Researcher: The target is alkyl hydroperoxide reductase AhpD from Corynebacterium kroppenstedtii: MALDNLKEGLPEYAKDLKLNLGTLSRSTELSEQQLWGTFLATAAATRNDTIISEIAEEASQHLSDEYVNAAYGAASIMAMNNVAYRAKSFLGSDYAQVRMGLRMNIINKSGIDKVDFELMALAVSTINGCHDCTKAHEKTVTSEGLTKEQVFEAVKIAATIQGVAQAIQIEAAR

The starting minibinder is: NAARRRRGLRELRRKIRRFKSPRVRAKGEDFLARIRAARAAGEDLDEYLDEMQDLADEAEAEEGKPFLLLELMRLFGDVMQ

Predicted starting complex, target first:
């Protein structure tokens, strides 16, 4: 079964997270590339070595090398962008005219379907708590035909992966 | 696809033409002319990514519109298809 090692390692208090992992791994709301790309990008966004390695092992059986690279790229570039755009939001209108001055070309040159990269970026942005980035990426993917149900499937993956990473970290410290 | 490229170019031109700053608007019109010529010549638009980002960054700052940078980059991504 998908993600057996990860699920087997979860403690009893994380039973709901284990059930959510199972259900989401079988989801048909997203294409296979979208599903596993989102699992991998969100796992990378947690910065937990165990979940990254376990998800990467499973996701690599479903993803091309280009999608694996793009998932890591989405997690990395959005770690930067989510800080920058949240900071601009916190600083307010006095900073509206200050140039961003940061390269983010991977968003247009990811090597994969642009909508799929944007979906990964959306999911990572929810983990990093960037309101404005989440809305910008949602606008892009829905303008290209994704439904609200498909967008929220990526959000459910992000939310579940974050919770699983937390449980793994707790167990490692105990 | 060709439809996405045409829509992207049309929307990008429309936004550039509405910039309030004459300097940024002129830079945008020059950029548009050059990418149209490059595409007509069969050239790859990848080399224009850094310039597009600089233009979009400057436009966002001069126009004072949050997220204009991301919006312009998204539209250019459609043009690159």
């Amino acid at each position: 079964m998908a993600l057996d090692n990860l699920k087997e390692g979860l403690p009893e208090y994380a039973k709901d997270l284990k059930l959510n992992l199972g259900t989401l791994s079988r989801s048909t709301e997203l294409s296979e590339q979208q599903l596993w790309g989102t699992f991998l990008a969100t796992a990378a966004a947690t910065r937990n070595d165990t979940i990254i390695s376990e998800i990467a092992e499973e996701a690599s059986q479903h993803l091309s090398d280009e999608y694996v690279n793009a998932a890591y790229g989405a997690a990395s570039i959005m770690a930067m962008n989510n800080v920058a755009y949240r900071a601009k939001s916190f600083l307010g209108s006095d900073y509206a005219q200050v140039r961003m001055g940061l390269r983010m070309n991977i968003i247009n040159k990811s090597g994969i379907d642009k909508v799929d990269f944007e979906l990964m970026a959306l999911a990572v942005s929810t983990i990093n708590g960037c309101h404005d980035c989440t809305k910008a990426h949602e606008k892009t993917v829905t303008s290209e035909g994704l439904t609200k149900e498909q967008v929220f499937e990526a959000v459910k993956i992000a939310a579940t992966i974050q919770g699983v990473a937390q449980a793994i970290q707790i167990e490692a410290a105990r | 696809n060709a439809a996405r490229r045409r829509r992207g170019l049309r929307e990008l031109r429309r936004k550039i033409r509405r910039f309030k700053s004459p300097r940024v608007r002129a830079k945008g019109e020059d950029f548009l002319a050059r990418i149209r010529a490059a595409r007509a010549a069969g050239e790859d638009l990848d080399e224009y990514l850094d310039e597009m980002q600089d233009l979009a960054d400057e436009a966002e700052a001069e126009e004072g519109k949050p997220f204009l940078l991301l919006e312009l980059m998204r539209l250019f991504g459609d043009v690159m298809q």

Modeller: All structures and binding changes here are computed predictions, not laboratory measurements.

Researcher: Binder Arg7 forms a salt bridge with target Glu144. Does Arg7Tyr improve binding, or is it a liability?

Modeller: Neither; it's predicted to be neutral, so the parent sequence, our best so far, stays. Tyrosine finds no steady partner, suggesting this bridge is dispensable.

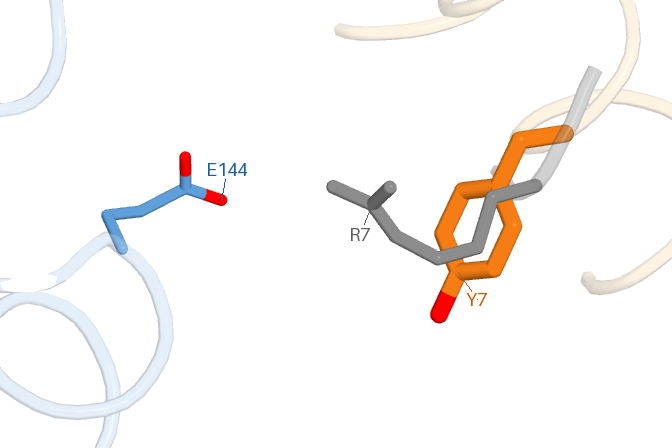
Arg7Tyr near target Glu144, with the old side chain gray, the new orange and target residues blue. In every panel, a dashed line is a polar contact in that particular model; the text counts only contacts that most of the models share.

Researcher: Binder Phe67 rests against target Tyr85 and Asp132. True or false: Phe67Ala binds less tightly.

Modeller: False; predicted binding tightens, and it carries forward. Alanine still touches Asp132, while binder Glu60 gains a hydrogen bond to Tyr85. Removing the ring may make room for that.

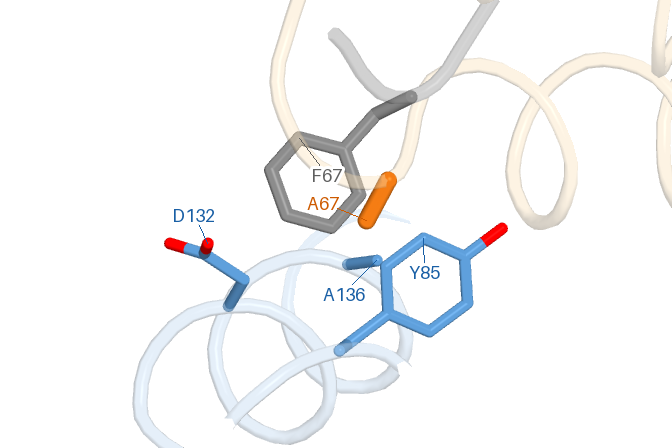
Phe67Ala with target Tyr85, Asp132 and Ala136.

Researcher: Binder Gln53 hydrogen-bonds to the target backbone at Leu102 and Met104, and binder Leu69 touches target Met100 and Met104. Does Gln53Asn with Leu69Gln lose or gain affinity?

Modeller: It loses predicted affinity and is dropped. Asn53 keeps only the Leu102 bond, and Gln69 trades Met100 for a hydrogen bond to target Tyr85. A looser hold on that target loop may be responsible, but neither substitution is isolated.

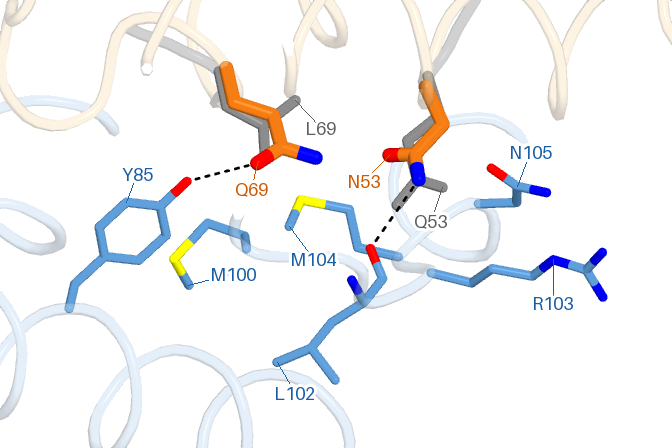
Gln53Asn and Leu69Gln with target Tyr85, Met100, Leu102 and Met104.

Researcher: Binder Leu70 contacts target Tyr85, Cys133 and Ala136; binder Arg74 touches target Thr140 and pairs with Glu144. How would Leu70Met with Arg74Ser change engagement?

Modeller: The pair strengthens modelled engagement and joins the parent sequence. Met70 reaches target Met78, Asn81, Tyr85, Ile107, Cys133 and His137, while Ser74 hydrogen-bonds to target Lys114. Flexible methionine plausibly fills this pocket better than branched leucine, though either substitution could contribute.

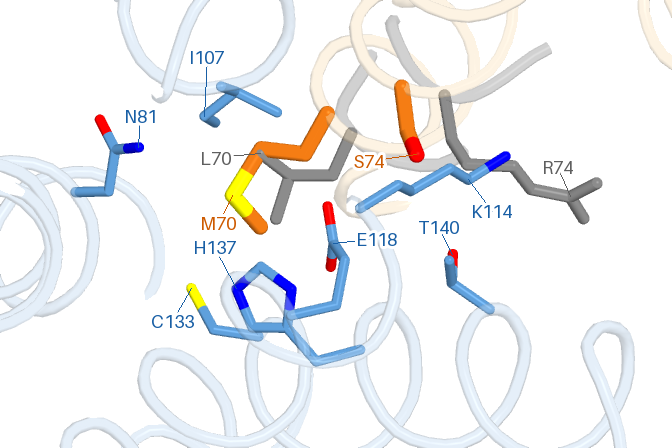
Leu70Met and Arg74Ser with target Asn81, Ile107, Lys114, Cys133 and His137.

Researcher: Binder Phe19 has no steady contact, Leu49 touches target Lys109, and Gln53 holds the target backbone. Do Phe19Met, Leu49Ile and Gln53Asn together help or hurt?

Modeller: Neither, by prediction, so none is kept. Met19 stays clear, Ile49 adds target Asn105 and Asn108, and Asn53 keeps both backbone bonds. Binder Asp54 switches from target Arg103 to Arg99, so gains and losses may cancel.

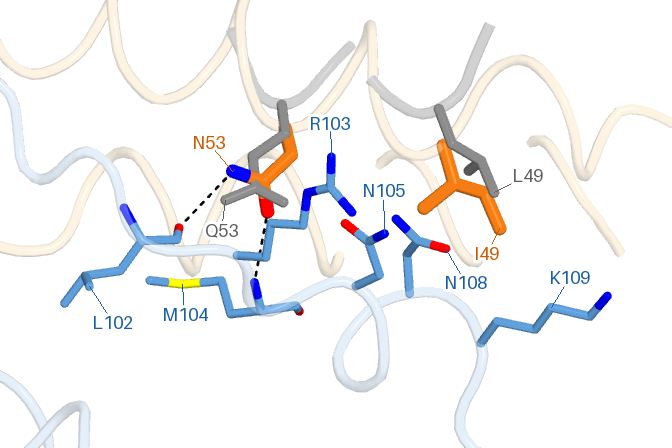
Gln53Asn and Leu49Ile with target Leu102, Met104, Asn105, Asn108 and Lys109.

Researcher: Binder Ala26 lacks a steady partner, Leu49 meets target Lys109, and Leu69 meets target Met100 and Met104. True or false: combining Ala26Glu, Leu49Ile and Leu69Gln weakens binding.

Modeller: False; predicted binding is slightly tighter, and all three carry forward. Glu26 has no steady contact, Ile49 adds target Asn105, and Gln69 hydrogen-bonds to target Tyr85 while retaining Met104. An amide may suit that partly polar site, but its share is unknown.

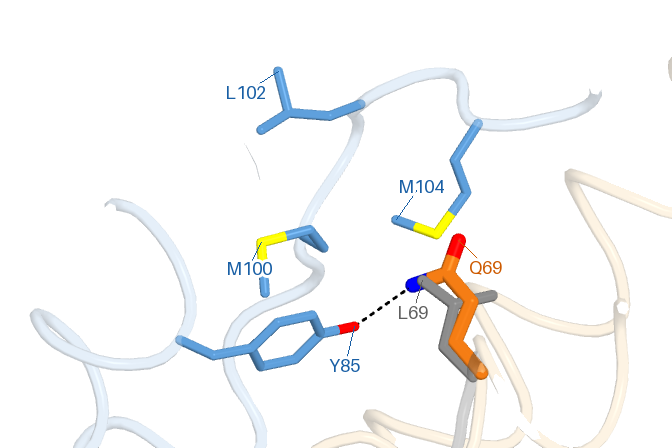
Leu69Gln with target Tyr85, Met100, Leu102 and Met104.

Researcher: Binder Met73 lies against target Asn105 and Ile107. Does Met73Tyr lose or gain affinity?

Modeller: Computed affinity is about the same, so methionine stays. Tyrosine adds target Met104 and a backbone hydrogen bond to target Asn108, perhaps offset by binder Gln53 losing its Met104 bond.

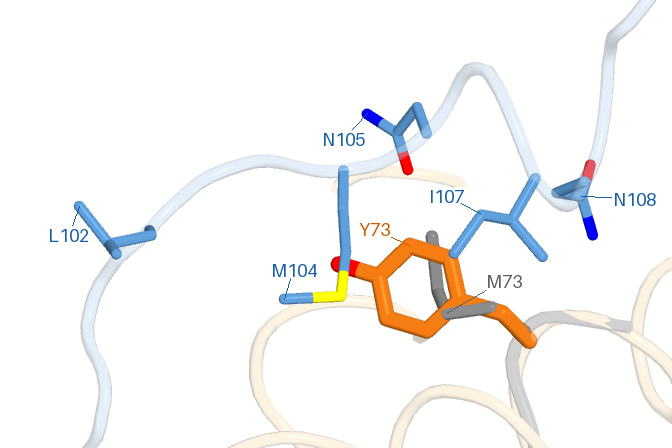
Met73Tyr with target Met104, Asn105, Ile107 and Asn108.

Researcher: Binder Gln53 now bonds to the target backbone at Met104 and Asn105, and binder Gln69 to target Tyr85. How would Gln53Asn with Gln69Ile change engagement?

Modeller: Modelled engagement is essentially unchanged, and the parent sequence stands. Asn53 bonds to target Leu102 and Met104. Ile69 gives up the Tyr85 bond and touches target Met100 and Met104. The two effects may offset each other.

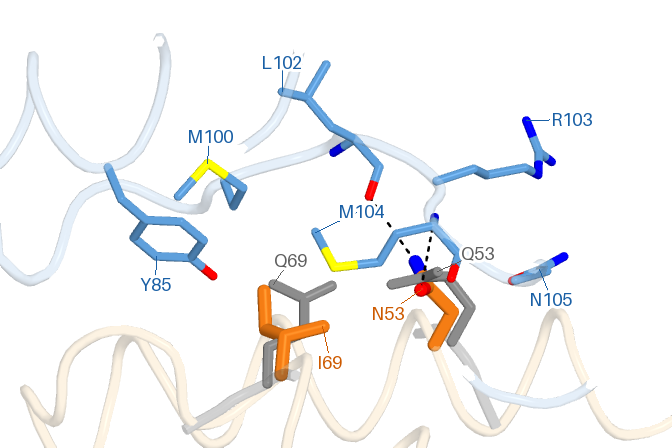
Gln53Asn and Gln69Ile with target Tyr85, Met100, Leu102 and Met104.

Researcher: Binder Glu58 grazes target Arg99, Glu60 hydrogen-bonds to target Tyr85, and Ala67 touches target Asp132. Are Glu58Asp, Glu60Ile and Ala67Tyr an improvement or a liability?

Modeller: Together they're a large predicted liability and are discarded. No reliable bound arrangement emerges, so contacts can't explain it. Removing a hydrogen-bonding group while restoring a ring near Tyr85 is one possible cause.

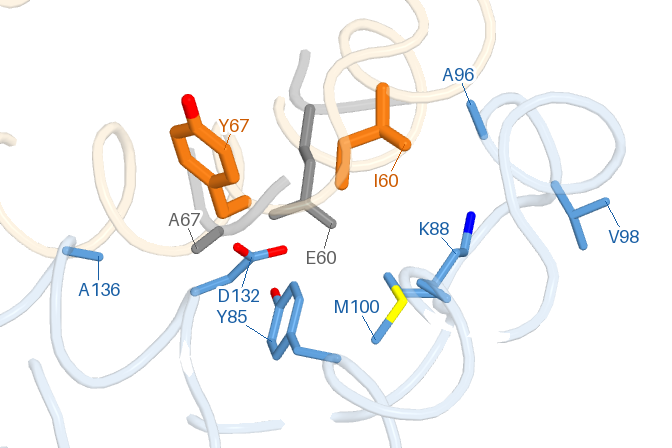
Glu60Ile and Ala67Tyr with target Tyr85, Lys88 and Asp132.

Researcher: Binder Arg4 forms salt bridges with target Asp113 and Glu144; binder Gly64 and Leu75 skim target Ala96 and Lys114, respectively. True or false: Arg4Gln, Gly64Val and Leu75Ala together loosen binding.

Modeller: False; predicted binding is roughly equal, and none is retained. Gln4 loses both bridges, Val64 meets target Gln97, and Ala75 remains marginal. Binder Arg7 loses its bridge too, again suggesting the first helix's charges matter little.

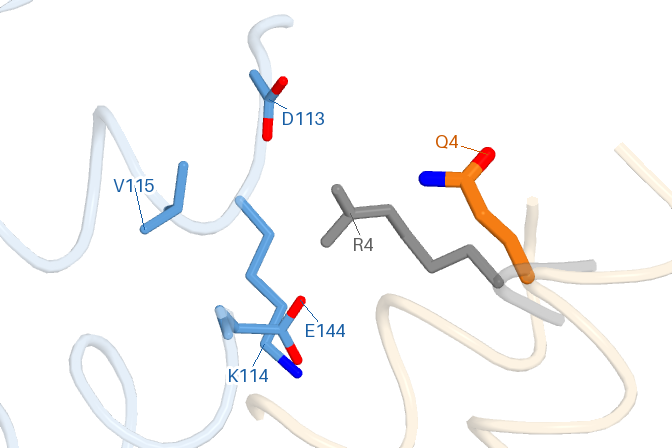
Arg4Gln with target Asp113, Lys114 and Glu144.

Researcher: Binder Glu62 and Gly64 only brush target Gln97 and Ala96, respectively. Does Glu62Trp with Gly64Lys lose or gain affinity?

Modeller: It loses a little predicted affinity and is set aside. Both new side chains touch Gln97, and Lys64 also meets Ala96, but binder Ile49 leaves target Lys109. Bulk at this edge may shift the binder.

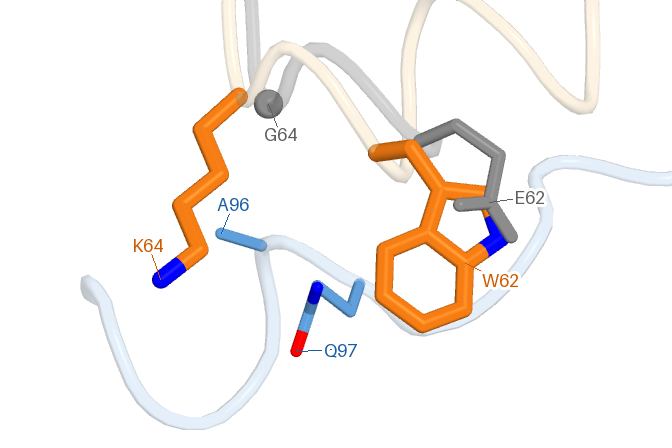
Gly64Lys and Glu62Trp with target Ala96 and Gln97.

Researcher: Binder Gln53 leans on target Arg103 and bonds to the target backbone at Met104 and Asn105. How would Gln53Asn alone change engagement?

Modeller: It strengthens predicted engagement and enters the parent sequence. Asn53 bonds to the target backbone at Leu102 and Met104, while binder Asp46, Ile49 and Asp50 gain contacts with target Lys109, Asn108 and Asn105, respectively. The shorter amide may seat the helix better, but only in some backgrounds. Asn53 with Ile69 brings no gain, which favors Gln69, yet Asn53 with Gln69 fares worse in the third round's setting.

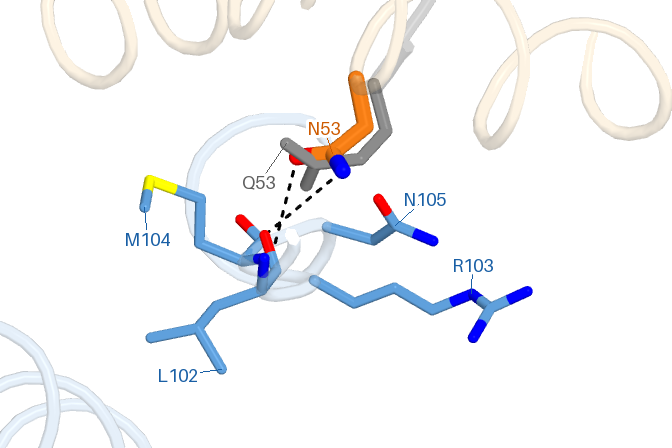
Gln53Asn with target Leu102, Arg103, Met104 and Asn105.

Researcher: Binder Glu58 hardly reaches target Arg99, and binder Ala61 sits against target Gln97 and Arg99. Do Glu58Tyr and Ala61Leu help or hurt?

Modeller: They're a slight predicted liability and aren't kept. Tyr58 stays peripheral, while Leu61 touches target Gln97 and Val98. Binder Asp54 loses its Arg99 salt bridge, so the larger residues may crowd this loop.

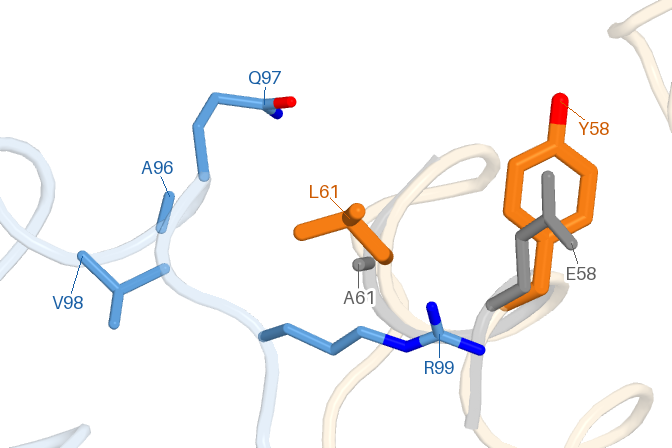
Ala61Leu and Glu58Tyr with target Gln97, Val98 and Arg99.

Researcher: Binder Met73 now touches target Met104, Asn105, Ile107 and Asn108. True or false: Met73Gln binds less tightly.

Modeller: True, slightly, in the prediction, so methionine remains. Glutamine keeps Ile107 and hydrogen-bonds to Asn108 but loses the other two. A polar bond probably doesn't repay the lost packing.

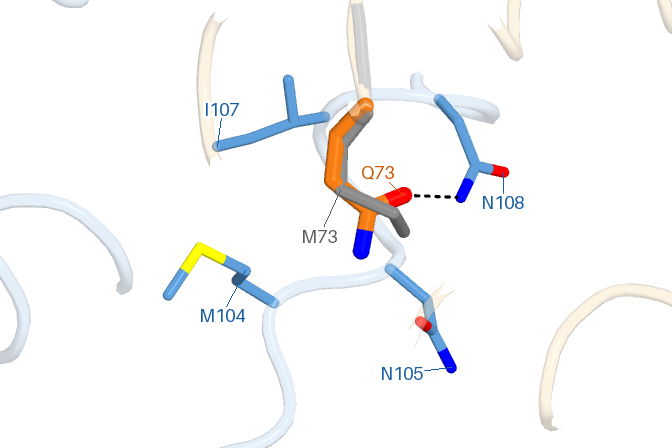
Met73Gln with target Met104, Asn105, Ile107 and Asn108.

Researcher: Which design is best overall?

Modeller: The one carrying Ala26Glu, Leu49Ile, Gln53Asn, Phe67Ala, Leu69Gln, Leu70Met and Arg74Ser. It has a confidently modelled interface and far better predicted binding than the start: NAARRRRGLRELRRKIRRFKSPRVREKGEDFLARIRAARAAGEDLDEYIDEMNDLADEAEAEEGKPALQMELMSLFGDVMQ

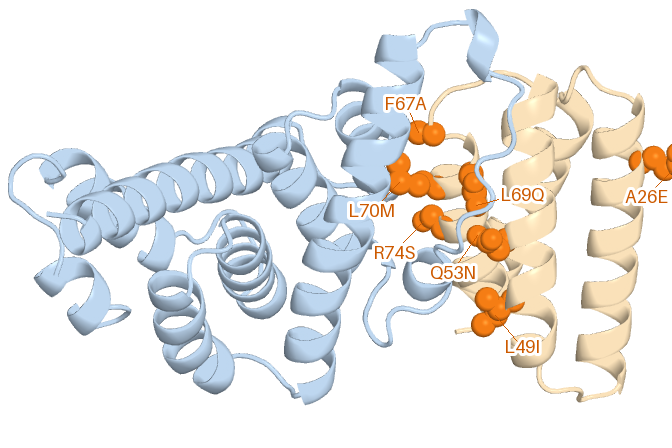
The final complex, with the target pale blue, the binder pale orange and substituted side chains as orange spheres.

Researcher: What does this target want from a binder?

Modeller: The predictions favor a third helix that grips the target loop around Arg99 to Met104. Binder Asn53 and Asp57 hydrogen-bond to its backbone, while binder aspartates 46, 50 and 54 pair with target Lys109, Arg103 and Arg99. Binder Ile49 adds packing, and Glu60 bonds to target Tyr85.

On the binder's fourth helix, they favor flexible, hydrophobic Met70 in the pocket, accompanied by small, polar Ser74 bonding to target Glu118. Binder position 73 suits a large packing residue, and 69 an amide, which in the final design bonds to target Leu102's backbone.

They favor a small residue at binder position 67 and lean against glutamine at 73. Added bulk across 58, 61, 62 and 64, or replacing Glu60, also looks unfavorable, though that evidence comes only from combined substitutions.